# A nanobody against an actinomycete alpha/beta hydrolase

The surface covered by this nanobody combined helices and loops of an alpha/beta hydrolase family protein from Actinomycetes. It offered aromatic and aliphatic patches for packing, interspersed with charged and polar groups. Nothing was tested at the bench: all structures and effects on binding are a model's predictions.

Target sequence: MLVGHSTGGYAVTAATACGLVEPAALCIVDGIVLDDRNASIAEHADVRTTEAADRLRTMFRYGWKADDDQMHAYVEQCVREAGGDWLNAGARPGLVEEVTRRSFMRCGHWWVRRPAIEEVATVTAVEPDAEVFPAVDVYARVTCPMTIVLAEDGFYASRRDEVRAVVDAVPGRRLIDISSNHNVPMTRPADLAAIILNLVRDRAATSTRNVD

Starting nanobody: QVQLQESGGGLVQAGGSLRLSCAASGGSISRYVLAWFRQAPGKAREFAAGIMGGGSFKDYEDSVKGRFTISRDNAKNTMYLQMNSLKPEDTAVYYCAARRLRGFFIMLLFFPMDYWGKGTQVTVSS

Modelled complex:
Amino acid sequence: MLVGHSTGGYAVTAATACGLVEPAALCIVDGIVLDDRNASIAEHADVRTTEAADRLRTMFRYGWKADDDQMHAYVEQCVREAGGDWLNAGARPGLVEEVTRRSFMRCGHWWVRRPAIEEVATVTAVEPDAEVFPAVDVYARVTCPMTIVLAEDGFYASRRDEVRAVVDAVPGRRLIDISSNHNVPMTRPADLAAIILNLVRDRAATSTRNVD
Amino acid sequence: QVQLQESGGGLVQAGGSLRLSCAASGGSISRYVLAWFRQAPGKAREFAAGIMGGGSFKDYEDSVKGRFTISRDNAKNTMYLQMNSLKPEDTAVYYCAARRLRGFFIMLLFFPMDYWGKGTQVTVSS
């Protein structure tokens, strides 16, 4: 089973849809593509501008090079400010610290914050006529069982009916709501783990059922 | 497409409060990301506050955090900006703006905006 959150939700979907992997099931955590292909192509044009790249670099500190003192100070600041932070409100302070530290990779004398902006740009480098593209038609190519975990206060909350349509299009797809903001692994880690464990248990039960 | 109209601007003394409204027509705000931008005289237009039309996500520029509160009423198709503890540096034309959320690139949530109001003047006197 593959689990993906946010952009990682599309990544595991795309890898399955193009045949790079053949997982027994997918679990997609608040990481759905809902627009038709034409609308999604228009959005990709917006992302490719120099202005968009500069905003990503400034807003998220992607690729920021820090010395030891700067990195430690930033981690402490993130923990201190987590309650007011857009993505970390409700996250446990110890988890904020751990994840923030893990976002830095040692490169020579520097700590470099991941991902680099170039790595984010790679996700957007798909051709508009590609067979697998970040649009709602991708789900027609997913033949394995798929569960979508939808954050009730997340980025897709206003589009729940569209998510329902993706689930209802194929018997055996599931929609599970979770009371969380978009950053489900940080704010509801225990609840998410319970969902995943239940899905793993259900697959095991389904496999033994086919003995006859 | 959605059309946006601001109201509630005016003259207020420092320390005072104002409430701005942004009425939308031609589309439901529940399908948009909404924001307030402001432009002080001789300066670039800057993000002040944003809200998703559906869900609980809100964001604020640092200089207004704790003093400004963004909200919406989907039944009235209207977004609001409650501005408290106003300072002379809050003097600006305030614009409401909307972007249709069309994909999964969340990092562009408030940029660029697709639709803009005409603006409402807020003046904070000493």

Numbering runs sequentially along each chain and follows no antibody scheme. At the start, the binder's CDR2 lay against target Trp86, Asp153 and Phe155. CDR3 shared target Phe155 and also covered target Tyr10, Val33, Asp35, Glu43 and Val47, among others. Each round made one or more swaps in the template, meaning the best design up to that point. Residues below belong to the binder unless marked as the target's.

## CDR3 beside target Asp35

Round 1 made p.Arg102Phe, replacing an arginine that rested against target Asp35. Predicted binding was reduced, and the starting design remained the template. The variant could not be placed reliably on the target. A positive side chain plausibly suited this acidic neighbourhood better than a phenyl ring.

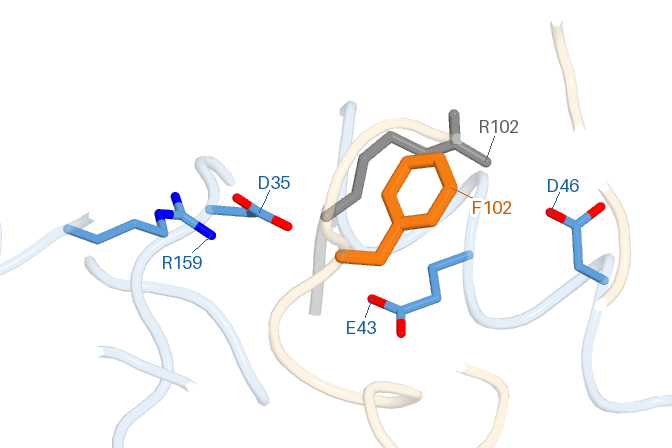
The p.Arg102Phe variant laid onto the earlier design's pose, with the old side chain gray, the new one orange, and target Asp35, Glu43, Asp46 and Arg159 blue. Dashes in these pictures mark polar contacts in a single prediction; the text follows the consensus of the predictions, so the two can differ.

## CDR1 and CDR2 around the target's Phe155 loop

Round 2 introduced p.Gly55Ser/p.Phe57Leu into CDR2. Gly55 had only grazed target Ala157, while Phe57 lay against target Trp86 and Phe155. The pair scored above the template and replaced it. Leu57 kept both aromatic partners, Ser55 met target Asp153, Ser56 gained backbone and side-chain hydrogen bonds to that aspartate, and Asp59 reached target Trp86. A better polar fit probably helped, though neither swap was tested alone.

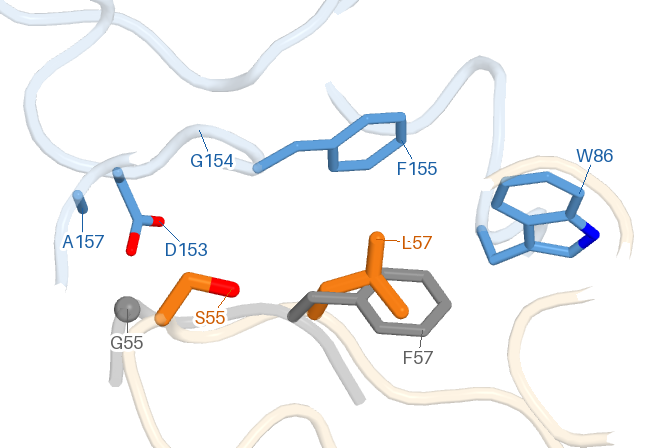
The swaps p.Gly55Ser/p.Phe57Leu with target Trp86, Asp153, Phe155 and Ala157.

In round 3, p.Arg31Ser/p.Ser55Asp changed the serine beside target Asp153 and a CDR1 arginine that formed salt bridges with target Asp161 and Glu162, close to the like charge of target Arg159. This variant was predicted to bind far worse, and no dependable pose emerged. Losing the salt bridges and setting one carboxylate beside another could each have contributed.

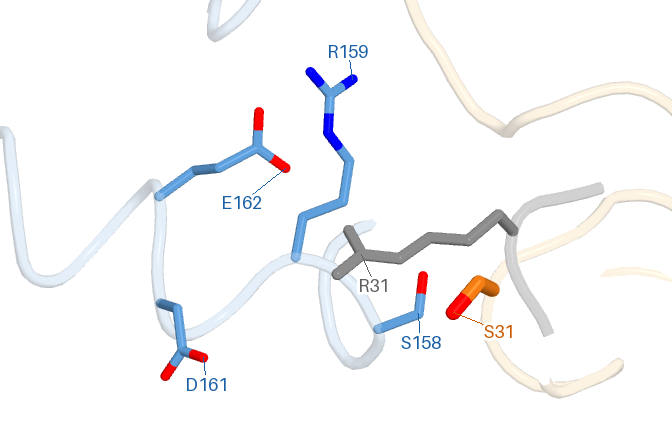
The swap p.Arg31Ser with target Ser158, Arg159, Asp161 and Glu162.

Round 4 tested p.Met52Trp, where the methionine leaned on target Phe155. The result was a much poorer predicted binder whose position on the target was uncertain. In this setting, a rigid indole may have been harder to accommodate than a flexible methionine.

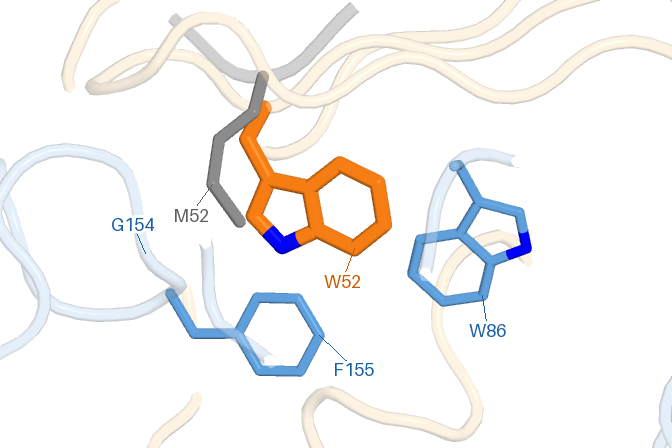
The swap p.Met52Trp beside target Trp86, Gly154 and Phe155.

## CDR3 along the helix bearing target Asp46 and Val47

Round 5 brought p.Pro112Leu to a proline that sat against target Asp46. Predicted binding improved, and the leucine was carried forward. Leu112 only brushed target Asp46 and Val47. Arg102 gained packing against target Asp35 but lost a salt bridge to target Asp46, and Met107 left target Leu56. These contacts do not explain the gain.

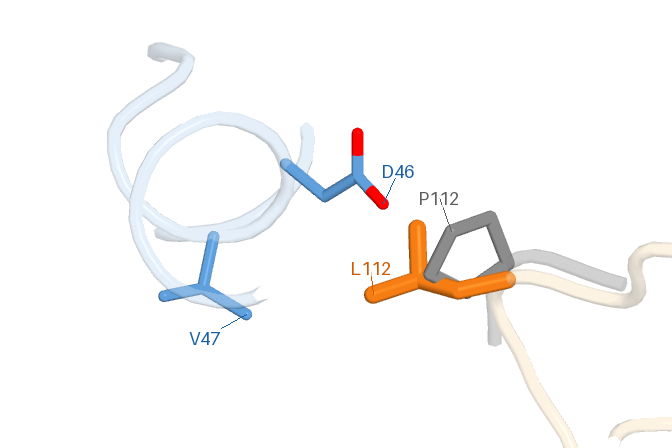
The swap p.Pro112Leu with target Asp46 and Val47.

Round 6, p.Arg102Thr/p.Leu112Val, shortened both the arginine on target Asp35 and the leucine near target Asp46 and Val47. It scored far below the template. Thr102 lay against target Glu43, and Val112 just reached target Asp46. Arg100 picked up a salt bridge to target Asp35 and Met107 regained target Leu56, but Phe105 lost target His44. As in round 1, removing Arg102 may have been costly, although the valine could share the responsibility.

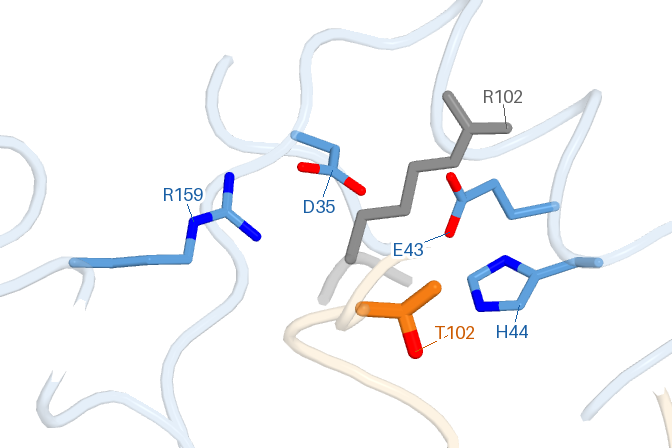
The swap p.Arg102Thr with target Asp35, Glu43, His44 and Arg159.

Round 7 made the single swap p.Phe105Thr. The phenylalanine had contacted target His44, Val47, Val123 and Thr124, with a backbone hydrogen bond to target Glu43. The variant was expected to be a weaker binder. Thr105 kept that bond, added another to target Glu43 and still touched target Val47, but lost the ring's other partners. The extra hydrogen bond apparently could not repay the lost packing.

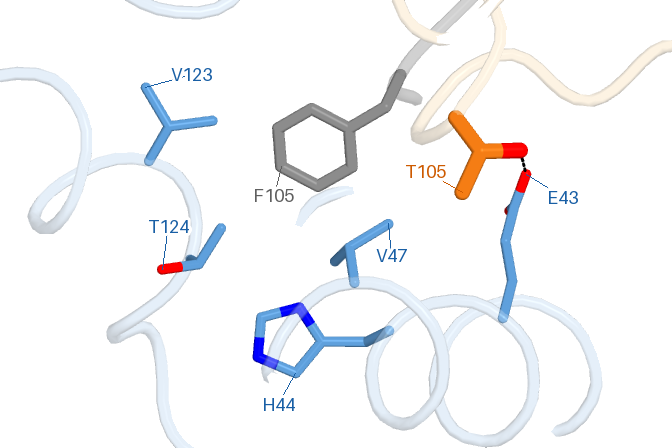
The swap p.Phe105Thr among target Glu43, His44, Val47, Val123 and Thr124.

## CDR2 and CDR3 across the target's loops and helices

Round 8 combined p.Lys58Arg/p.Gly103Leu/p.Leu109Gly. Lys58 had skimmed target Trp86, the Gly103 backbone had hydrogen-bonded to target Asp35, and Leu109 had rested on target Trp86 and Phe155. Predicted binding was reduced. Arg58 found no lasting partner, Leu103 reached target Ser6, Thr7 and Gly31, and Gly109 scarcely met target Trp86. Despite new contacts from Arg31, Met52 and Gly54, Leu101 lost its bond to target Arg159 and Leu108 left target Val47. Stripping a leucine from the aromatic patch and enlarging a loop glycine were both plausible costs.

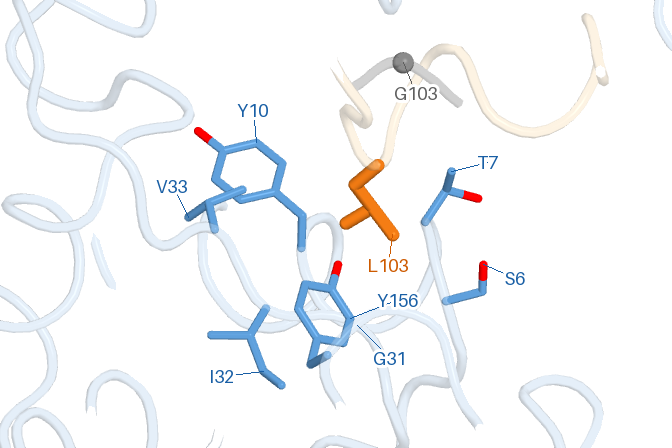
The swap p.Gly103Leu, with the old binder laid onto the new pose, near target Ser6, Thr7, Tyr10 and Gly31.

In round 9, p.Ser55Tyr replaced the CDR2 serine lying against target Asp153. The design scored far below the template and had no well-defined placement. Tyrosine retains a hydroxyl but carries it on a large ring, so size was the likely difficulty beside this target loop.

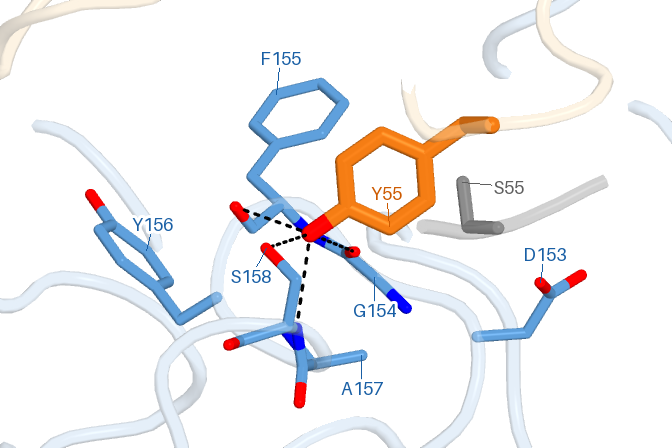
The swap p.Ser55Tyr beside the target loop from Asp153 to Ser158.

Round 10 applied p.Gly103Arg/p.Phe105Met to the glycine bonded to target Asp35 and the ring lodged among target His44, Val47, Val123 and Thr124. Predicted binding was greatly reduced, with no trustworthy pose to inspect. Together with round 8, this suggested that position 103 disfavored large side chains, though the loss of the Phe105 ring confounded that reading.

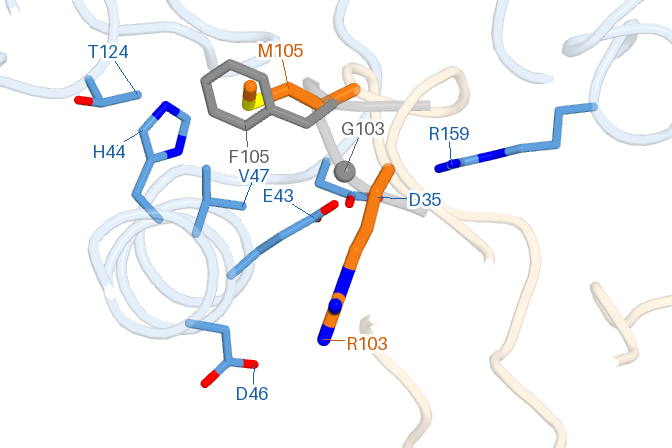
The swaps p.Gly103Arg/p.Phe105Met with target Asp35, Glu43, His44, Val47 and Thr124.

Round 11 tried p.Phe105Met/p.Ile106Gly/p.Leu108Thr. Besides the same phenylalanine, this changed Ile106, which touched target Phe155, and Leu108, which touched target Val47 and Leu56. The variant was expected to be a much weaker binder, and its docking was unresolved. All three swaps trimmed nonpolar side chains, probably leaving CDR3 too little hydrophobic surface to bury.

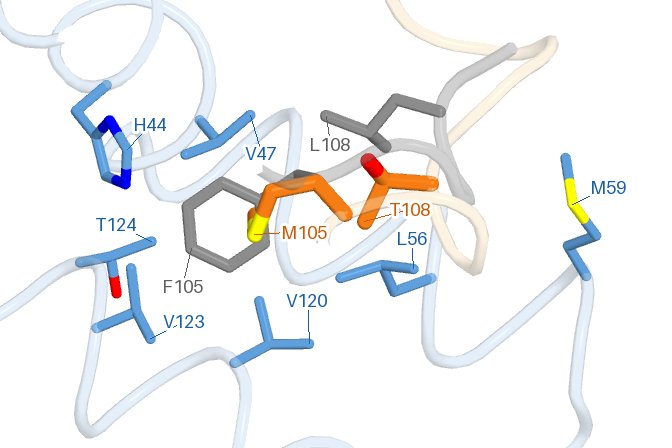
The swaps p.Phe105Met/p.Leu108Thr with target His44, Val47, Leu56, Val123 and Thr124.

Round 12 made p.Ser30Asn/p.Asp59Glu/p.Phe104Asn. Ser30 had a backbone hydrogen bond to target Ser158, Asp59 lay on target Trp86, and Phe104 nestled among target Tyr10, Val33, Val123 and Pro134. The combination was a poorer predicted binder. Asn30 kept the backbone bond, while Glu59 hydrogen-bonded to target Trp86 but approached the like charge of target Asp85. Asn104 retained only target Val33, so a polar amide in that hydrophobic pocket was a likely liability.

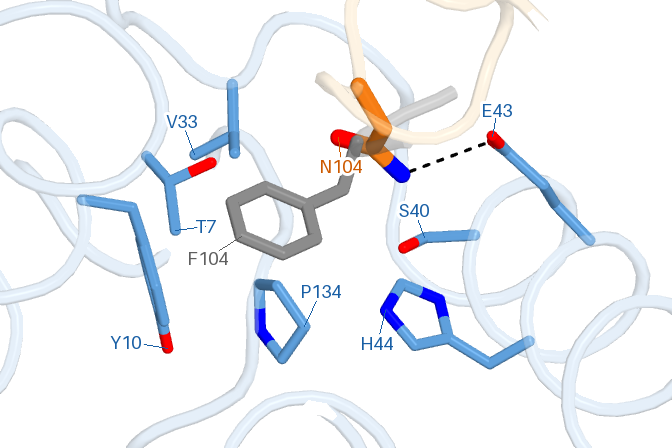
The swap p.Phe104Asn with target Tyr10, Val33, His44 and Pro134.

Round 13 paired p.Gly54Ser/p.Leu108Ile. Gly54 had made glancing contact with target Ala157 and Ser158, and Leu108 had rested on target Val47 and Leu56. The design was predicted to bind far worse and gave no reliable pose. Both swaps look conservative, but serine restricts a backbone that glycine leaves free, and isoleucine branches closer to the main chain than leucine. Either might have disturbed its loop.

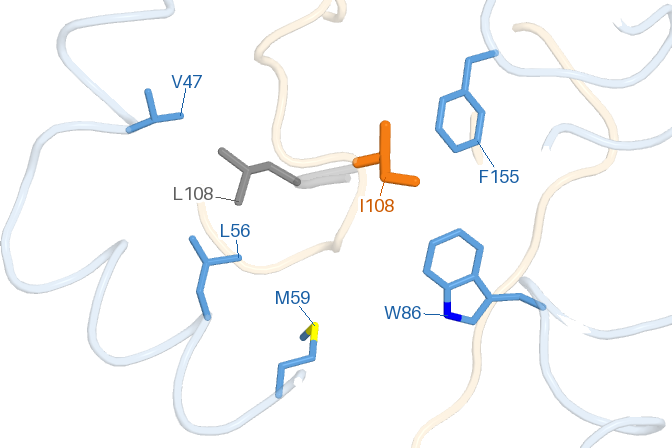
The swap p.Leu108Ile with target Val47, Leu56, Met59, Trp86 and Phe155.

In round 14, p.Ser56His/p.Phe104Tyr altered the serine hydrogen-bonded to target Asp153 and the ring in the pocket around target Tyr10 and Val33. Predicted binding was sharply reduced. The nanobody shifted, leaving His56 without a stable contact. Tyr104 stayed in the pocket and hydrogen-bonded to target His44, while Leu101 gained target Phe155 and Phe105 lost target Val47. The cost may have come from the missing serine bonds, from making room for the tyrosine hydroxyl, or from both.

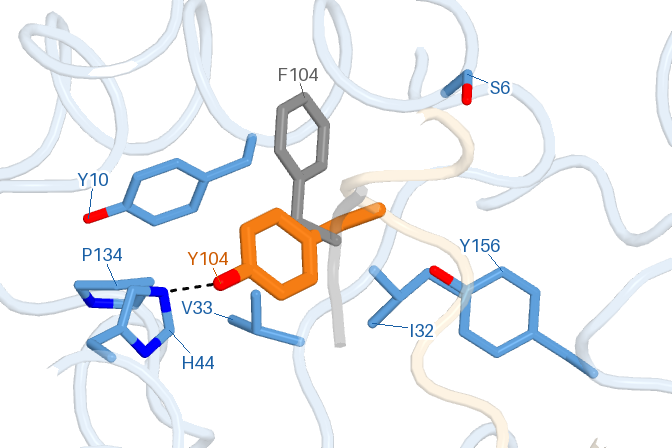
The swap p.Phe104Tyr, with the old binder laid onto the new pose, among target Tyr10, Val33, His44 and Pro134.

## Around target Phe155 and Arg159

Round 15 introduced p.Leu101Phe/p.Leu109Arg. Leu101 had lain against target Arg159 and bonded to it through the backbone, while Leu109 had contacted target Trp86 and Phe155. The variant scored far below the template, and its binding mode was unclear. Position 109 had now lost its leucine in two unfavorable designs, hinting that the aromatic patch preferred a nonpolar partner, though neither design isolated that swap.

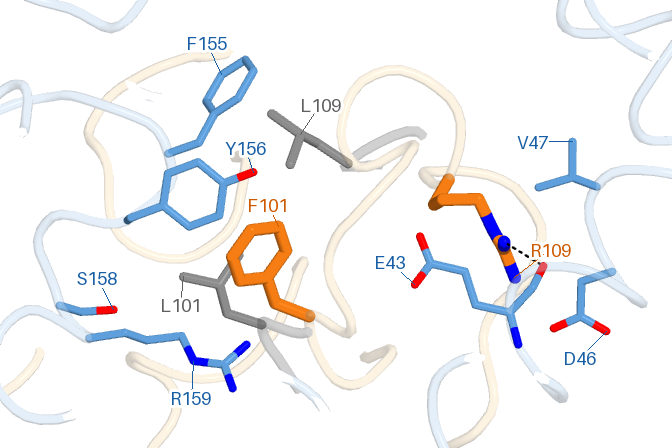
The swaps p.Leu101Phe/p.Leu109Arg with target Glu43, Asp46, Phe155 and Arg159.

Round 16 combined p.Ser30Leu/p.Met52Trp/p.Leu101Glu, at residues that had engaged target Ser158, Phe155 and Arg159, respectively. It was predicted to bind worse. Leu30 lost the backbone bond, Trp52 lay against target Phe155, and Glu101 kept the bond to target Arg159 while adding one to target Ser158. Arg99 gained salt bridges to target Glu43 and Asp46, and Met107 met target Phe155, but Leu57 left target Trp86. Tryptophan could thus be accommodated here, and the smaller penalty than in round 4 suggested partial compensation by the accompanying swaps.

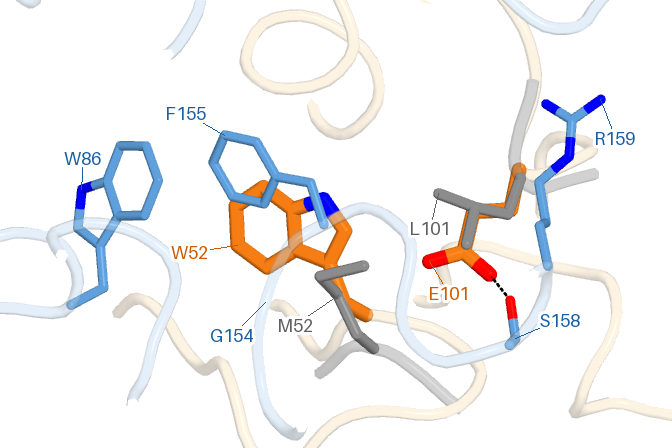
The swaps p.Met52Trp/p.Leu101Glu with target Trp86, Phe155, Ser158 and Arg159.

## The target's Trp86 patch and the pockets under CDR3

Round 17 made p.Met52Ile/p.Leu57Tyr/p.Phe104Leu. Met52 had touched target Phe155, Leu57 target Trp86 and Phe155, and Phe104 target Tyr10, Val33, Val123 and Pro134. This was a far better predicted binder and became the template. Ile52 held target Phe155, Tyr57 added target Leu87 to the aromatic pair, and Leu104 kept its pocket apart from target Val123. Ser56 gained packing and hydrogen bonds with target Trp86, while Phe105 lost target His44. Fuller coverage around target Trp86 seemed the likeliest benefit, but no single swap could be credited.

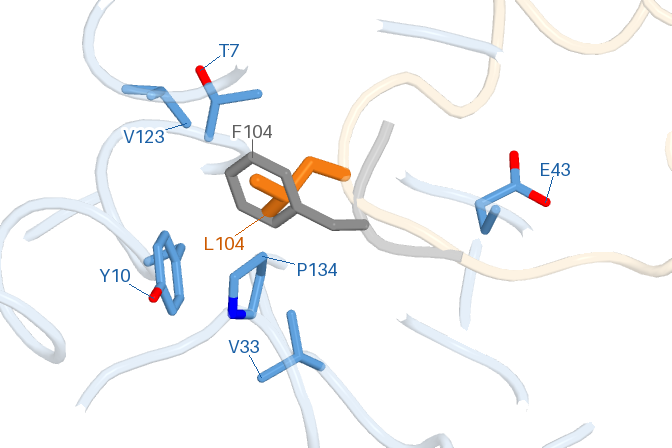
The swap p.Phe104Leu among target Tyr10, Val33, Val123 and Pro134.

Round 18 tested p.Ser55Gly/p.Tyr57Leu/p.Phe105Tyr. Ser55 lay against target Asp153, Tyr57 covered target Trp86, Leu87 and Phe155, and Phe105 now sat among target Thr7, Leu56, Val120 and Thr124. Predicted binding was greatly reduced, and no convincing pose was found. The CDR2 swaps probably surrendered useful contacts, and a hydroxyl at position 105 may have been hard to bury.

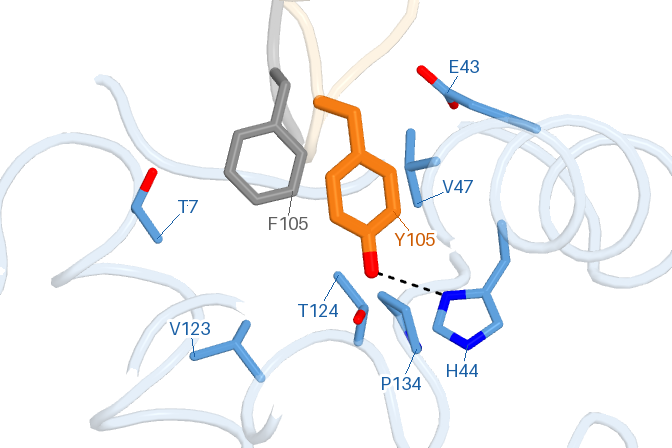
The swap p.Phe105Tyr with target Thr7, His44, Val47, Val123 and Thr124.

## The whole interface

The best design came from round 17. It scored far above the starting nanobody and had a confidently predicted interface. Relative to the start, it carried p.Met52Ile/p.Gly55Ser/p.Phe57Tyr/p.Phe104Leu/p.Pro112Leu.

Final nanobody: QVQLQESGGGLVQAGGSLRLSCAASGGSISRYVLAWFRQAPGKAREFAAGIIGGSSYKDYEDSVKGRFTISRDNAKNTMYLQMNSLKPEDTAVYYCAARRLRGLFIMLLFFLMDYWGKGTQVTVSS

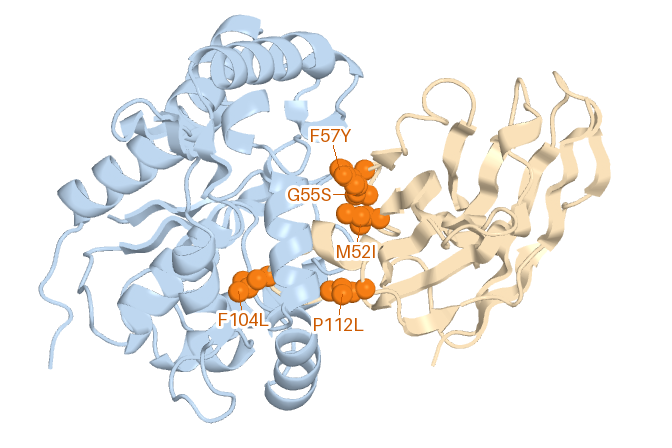
The final complex, with the target pale blue, the binder pale orange and the side chains that differ from the start as orange spheres.

The predictions favored a hydrophobic CDR3 core: Leu104 against target Tyr10, Val33 and Pro134, Phe105 against target Leu56, Val120 and Thr124, Leu108 on target Val47 and Leu56, and Phe111 on target Arg55 and Met59. Ile52, Tyr57, Ile106 and Met107 gathered around target Phe155, with the tyrosine extending over target Trp86 and Leu87. Leucine was preferred to proline at position 112, for reasons the contacts left open.

Around that core, they favored small, neutral serines at positions 55 and 56 beside target Asp153. They also favored arginines facing acids: Arg31 with target Glu162, Arg99 with target Glu43 and Asp46, and Arg102 with target Asp35.

Single swaps argued against tryptophan at binder position 52, tyrosine at 55, phenylalanine at 102 and threonine at 105. Combined swaps, with less certainty, favored keeping Gly54 and Gly103 and avoiding polar or charged replacements at 104, 108 and 109. Above all, the predictions favored preserving hydrophobic packing over trading it for an extra hydrogen bond.